Edits to a minibinder against a winged helix-turn-helix protein

The target was a winged helix-turn-helix domain-containing protein from uncultured Acetatifactor sp.

Target sequence: MSCWCVLKRNECSQNVYRMDNVAIHEKEHMVLLDGNPVELKPMEYSLLLMLVRHPNMVFSREQLLQEVWGDRYFGETRTVDNHIAILRKKLNWSEKIVTVHRVGYKLEVR

Starting minibinder sequence: SNLRIAEALRERVREALRNGEPDDMETMFRIIDEIVEEFGDDSRRVINKFYDAFDETGSVYRSSRIVLRELQ

Co-folded model of the target and the binder:
Amino acid sequence: MSCWCVLKRNECSQNVYRMDNVAIHEKEHMVLLDGNPVELKPMEYSLLLMLVRHPNMVFSREQLLQEVWGDRYFGETRTVDNHIAILRKKLNWSEKIVTVHRVGYKLEVR
Amino acid sequence: SNLRIAEALRERVREALRNGEPDDMETMFRIIDEIVEEFGDDSRRVINKFYDAFDETGSVYRSSRIVLRELQ
């Protein structure tokens, strides 16, 4: 069983994502760090979900803006950097969320 | 004007909540689509402010008020 999924149903939605000391209960919109609830703002949570659904995949800042904020957001890509920094801090994931120089970000899973 | 668009945004938020829609991100996206349909590119600044306010507050209600206040 992978560390990111308990059991994925063929016709069902996602359940719980686990990585290191973090658990994400998708249906409850709840994130636990070492078993304790962590408060994430809406876009921080959505960004986290994008990354955990695609481990080891590199996303450009523009891709993350479009996928997480949508087609109607006309803000700067720096918004992505700010949310990544917050996720790193709130989850103690400075080494898990990797900056790929001149490309973007990935969630690194062994 | 941005003020007129912000007033329209607030009214759509109030109507959505009055009609029983949840105060959440899905409602935010739906309302943004409606504002873009009505005002086009003129809505860009209002929409960006609404996104930013929602990310801080988690509430379309509070966010629409913040956007209006910031544009007055």

The structures and binding effects described here, however plausible, were all computed rather than measured.

In round 1, the edit I32A came out ahead of the starting design in the prediction. Binder I32, on helix 2, had rested against target R72, which the alanine only grazed. New contacts appeared elsewhere: binder F29 met target W69, binder D33 lay along target R72, and binder V36 reached target F74. The smaller side chain may have let its neighbors settle closer to the target. This variant became the template, meaning the best design so far, on which further edits were made and against which they were judged.

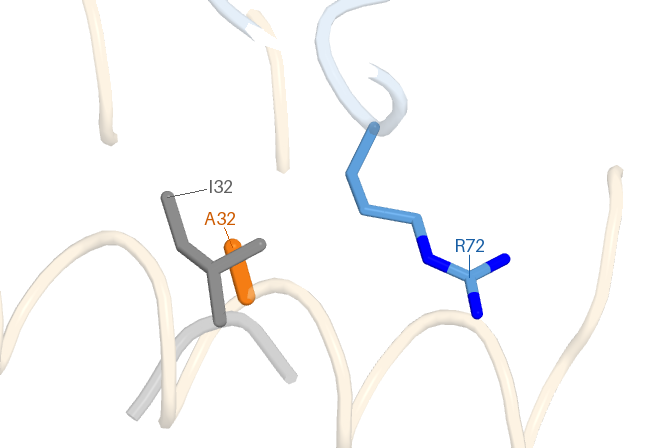
Binder edit I32A beside target R72, with the old side chain in gray, the new one in orange and the target in blue. Here and below, any dashes link polar atoms that lie close in one sampled model; the text counts only contacts that most of the models share.

Round 2 introduced V36M+D55F, and computed binding went down sharply. Binder V36 had touched target R72 and F74. Binder D55, on helix 3, had sat against target M43 and hydrogen-bonded to both the M43 backbone and target H83. Phenylalanine cannot make those bonds, but the variant could not be placed reliably on the target, and the effects of the two edits were not separable.

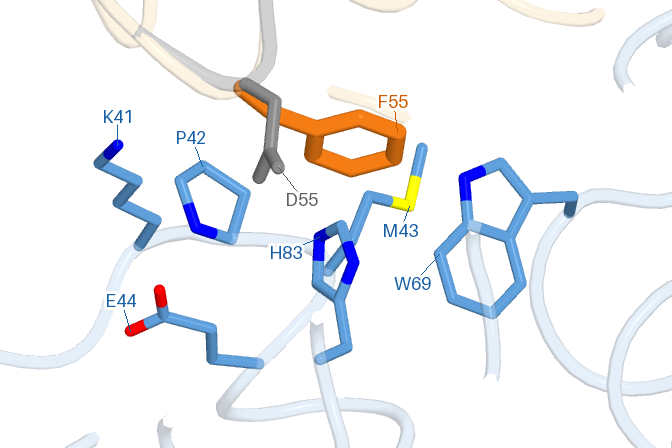
D55F, with the variant overlaid on the template's pose, near target K41, P42, M43, E44, W69 and H83.

In round 3, V36D+D55N gave a much poorer predicted binder, with no dependable model of the complex. V36D put a charge where valine had met the ring of target F74, while D55N removed the charge facing target M43 and H83. Either could have been responsible.

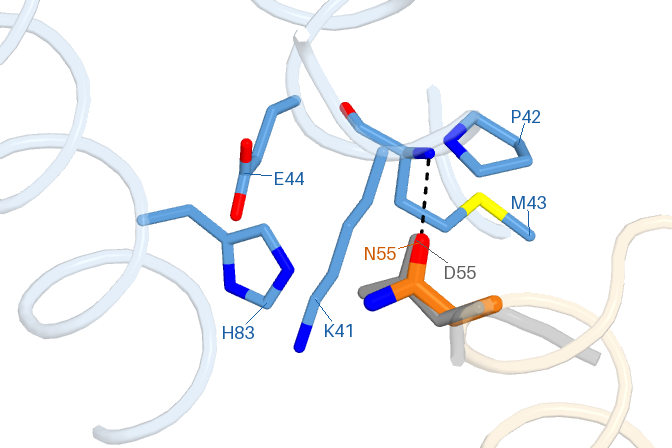
D55N with target K41, P42, M43, E44 and H83.

N48L, in round 4, came out far behind in the prediction. Binder N48, on helix 3, had leaned on target F74 and hydrogen-bonded to the backbone of F74 and G75. No trustworthy binding mode emerged for the variant. Leucine is close to asparagine in size but lacks its amide, which suggested that the polar contacts with this target loop mattered.

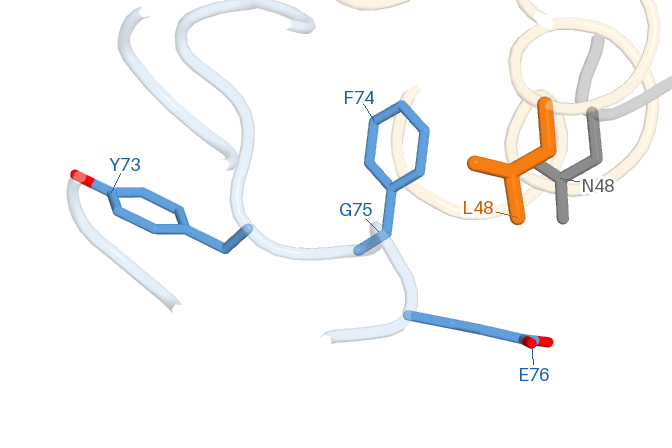
N48L with target Y73, F74, G75 and E76.

Round 5 tested E37I+D55E, and computed binding fell steeply. The first edit removed a salt bridge from binder helix 2 to target R72, and the second lengthened the acid that bonded to target M43 and H83. The modelled complex was too uncertain to reveal any new contacts.

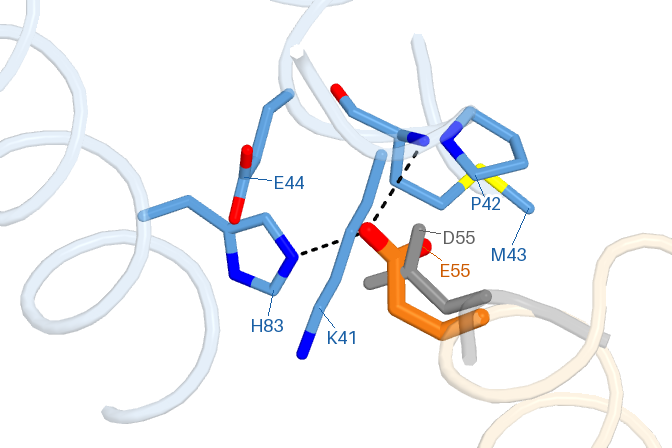
D55E, from E37I+D55E, with target K41, P42, M43, E44 and H83.

In round 6, D55E alone made a far poorer predicted binder, again without a well-defined position on the target. This edit was therefore enough for a large loss, leaving the effect of E37I unknown. Glutamate keeps the charge and adds one methylene group, so the bonds to the target M43 backbone and H83 probably depended on the exact reach of aspartate.

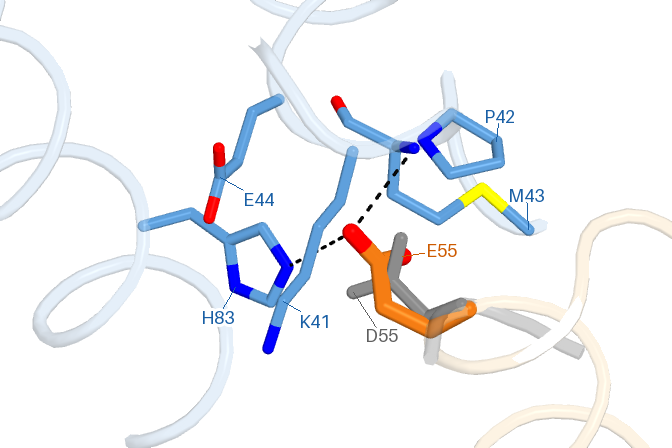
The single edit D55E with target K41, P42, M43, E44 and H83.

With F29K in round 7, computed binding went up. The phenylalanine on binder helix 2 had lain against target W69, whereas the lysine formed a hydrogen bond to the backbone of target V68. A long, flexible side chain ending in an amine is well suited to reaching a backbone carbonyl near the end of a helix, which may explain the gain. The template now carried I32A+F29K.

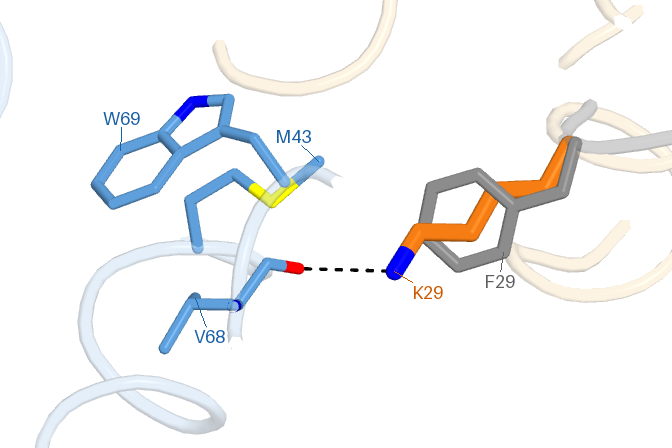
F29K with target M43, V68 and W69.

Round 8 made the edit I47K, which finished well behind the template in the prediction. Binder I47, on helix 3, had been in contact with target F74, and the lysine variant yielded no credible arrangement of the two chains. A charged group was perhaps poorly tolerated in a spot that had held a branched hydrocarbon beside an aromatic ring.

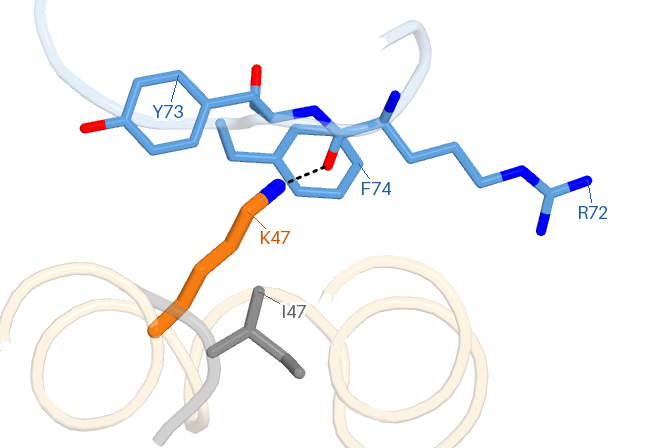
I47K with target R72, Y73 and F74.

In round 9, N48H lowered computed binding by a wide margin. In the template, binder N48 touched target Y73 and F74 and bonded to the backbone of F74 and G75. Histidine touched Y73 and hydrogen-bonded to it, but gave up the contacts with F74 and G75. Together with N48L, this suggested that the position needed asparagine's hold on the loop backbone, for which a bond to Y73 was no substitute.

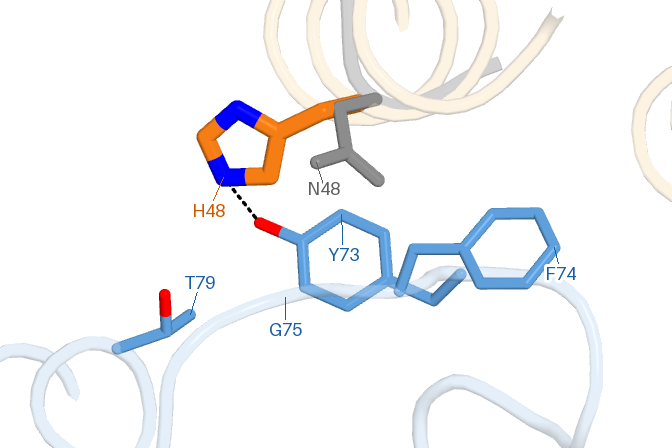
N48H with target Y73, F74, G75 and T79.

Round 10 combined V36F+R44I and produced a better predicted binder. Binder F36 lay against target R72 and F74, as the valine had, and binder I44 kept the arginine's contact with F74. Binder I47 no longer reached F74. With no new partners, the contacts alone did not explain the gain. An aromatic ring and a branched hydrocarbon may have made a snugger nonpolar setting for target F74, but neither edit was tested alone. Both were carried forward, making the template I32A+F29K+V36F+R44I.

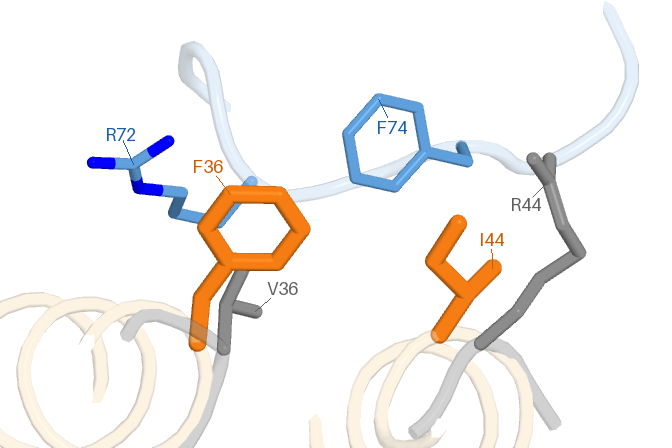
V36F+R44I with target R72 and F74.

D52Y, in round 11, came out a long way behind in the prediction. Binder D52, on helix 3, had hydrogen-bonded to target Y73. The tyrosine also bonded to Y73 and pressed against it as well, so the contacts did not account for the loss. The small size or negative charge of aspartate may have mattered.

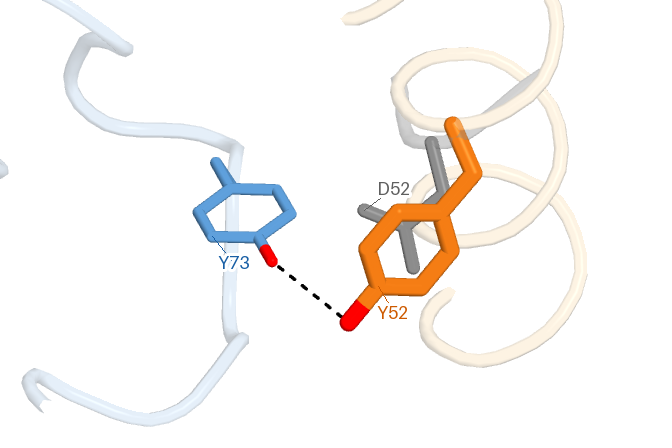
D52Y with target Y73.

In round 12, D33S+D55L sent computed binding far down, and the binder's placement became uncertain. Binder D33, on helix 2, had lain alongside target R72 and formed a salt bridge with it, which serine cannot do. Leucine at binder position 55 offered no polar atoms to the target M43 backbone or H83. This round by itself could not apportion the loss.

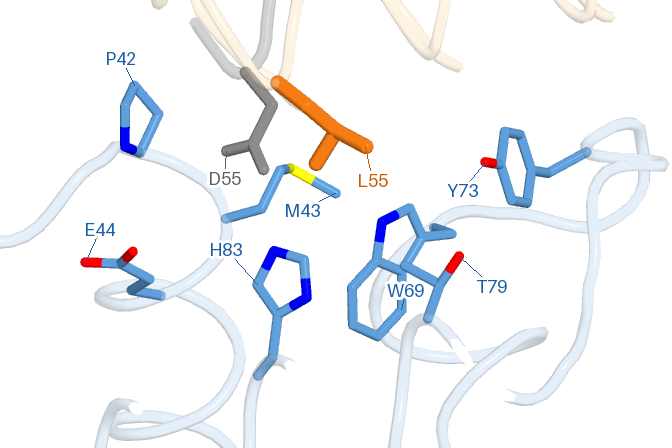
D55L with target P42, M43, E44, W69, Y73, T79 and H83.

The round 13 variant, D52A+D55R, was a much poorer predicted binder and had no reliable docked structure. Alanine could not keep the hydrogen bond to target Y73, and arginine put a long, positive side chain where a short acid had engaged target M43 and H83. Both changes could have contributed.

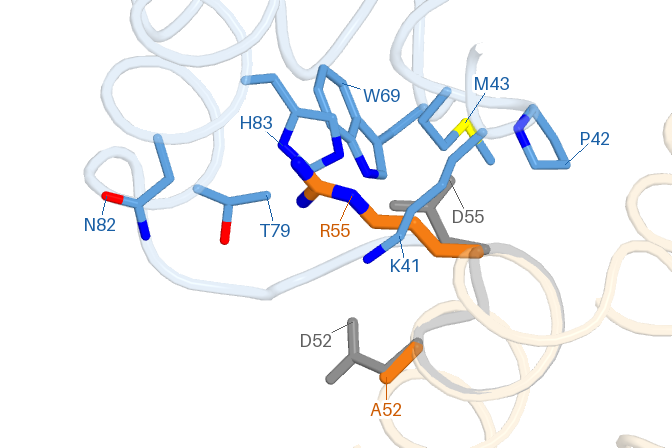
D52A+D55R, with the variant overlaid on the template's pose, near target K41, P42, M43, W69, T79, N82 and H83.

Round 14 paired M25Y+D55E, which fell far behind in the prediction. Binder M25, on helix 2, had nestled against target P42 and M43, and the variant gave no convincing complex for comparison. Since D55E had caused a large loss by itself on an earlier template, the result said little about tyrosine at position 25.

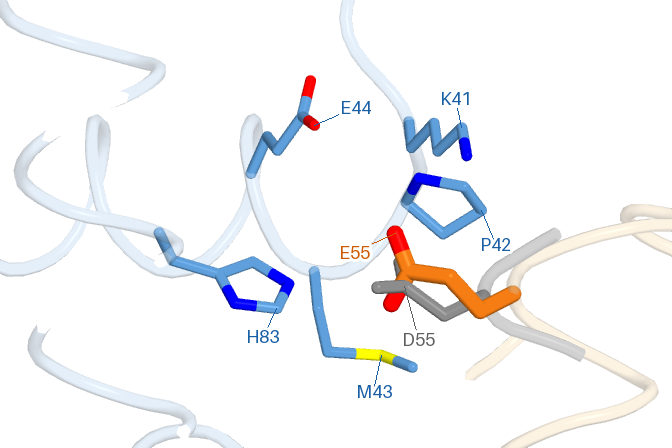
D55E, from M25Y+D55E, with target K41, P42, M43, E44 and H83.

In round 15, D33S alone left computed binding essentially unchanged. The serine lost the salt bridge to target R72 and only brushed that residue, so the bridge appeared dispensable. This also pointed to D55L as the likely cause of the loss in round 12. The template kept D33.

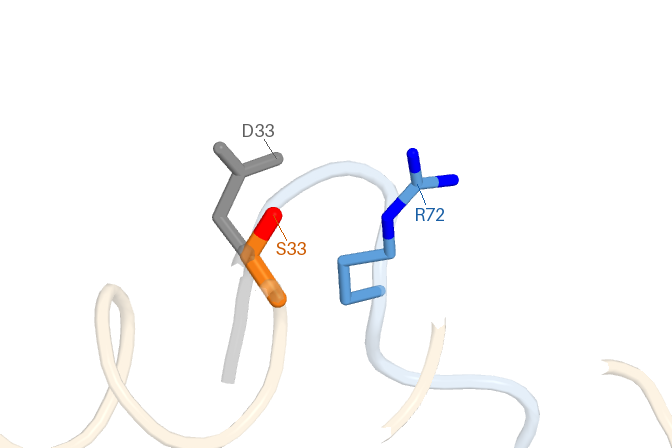
D33S with target R72.

With I47P+D55S in round 16, computed binding dropped heavily, and the model did not settle on a bound position. Binder I47 rested against target R72 in this template. Proline there would be expected to distort helix 3, while serine at binder position 55 was probably too short to span target M43 and H83. The two effects could not be told apart.

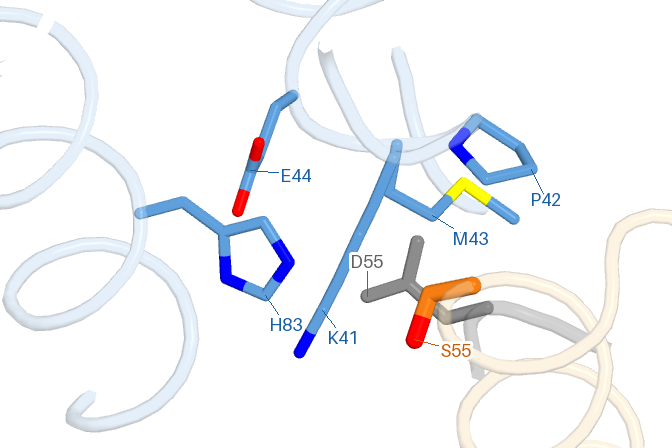
D55S, with the variant overlaid on the template's pose, near target K41, P42, M43, E44 and H83.

The best design overall was the template from round 10, I32A+F29K+V36F+R44I. It was a far better predicted binder than the starting design, and its interface was modelled with confidence.

Final sequence: SNLRIAEALRERVREALRNGEPDDMETMKRIADEIFEEFGDDSIRVINKFYDAFDETGSVYRSSRIVLRELQ

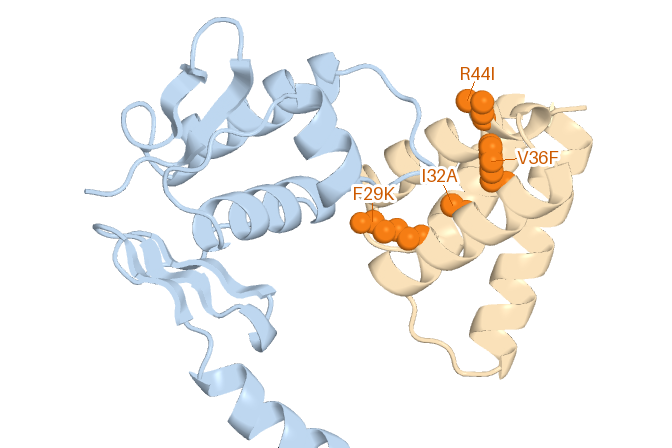
The whole final complex, with the target in pale blue, the binder in pale orange and the side chains that differ from the start as orange spheres.

Taken together, the predictions favored a binder that kept short polar side chains on helix 3: D55 for the target M43 backbone and H83, N48 for the target backbone at F74, and D52 for target Y73. A single edit at any of these brought a large predicted loss, as did every variant that altered D55. Binder Y51 lay against target M43, W69 and Y73 and bonded to the W69 backbone, binder M25 and F54 covered target P42, and binder E56 formed a salt bridge with target K41. None of these four was edited alone, so their requirements remained untested.

The predicted gains came around target V68, W69, R72 and F74. There the predictions favored a small residue at binder position 32, a lysine able to reach the target backbone from position 29, and the nonpolar pair F36 and I44, while the charge at position 33 seemed optional. They argued against lysine at position 47, tyrosine at position 52, and replacing N48 or D55, even by a change as modest as aspartate to glutamate.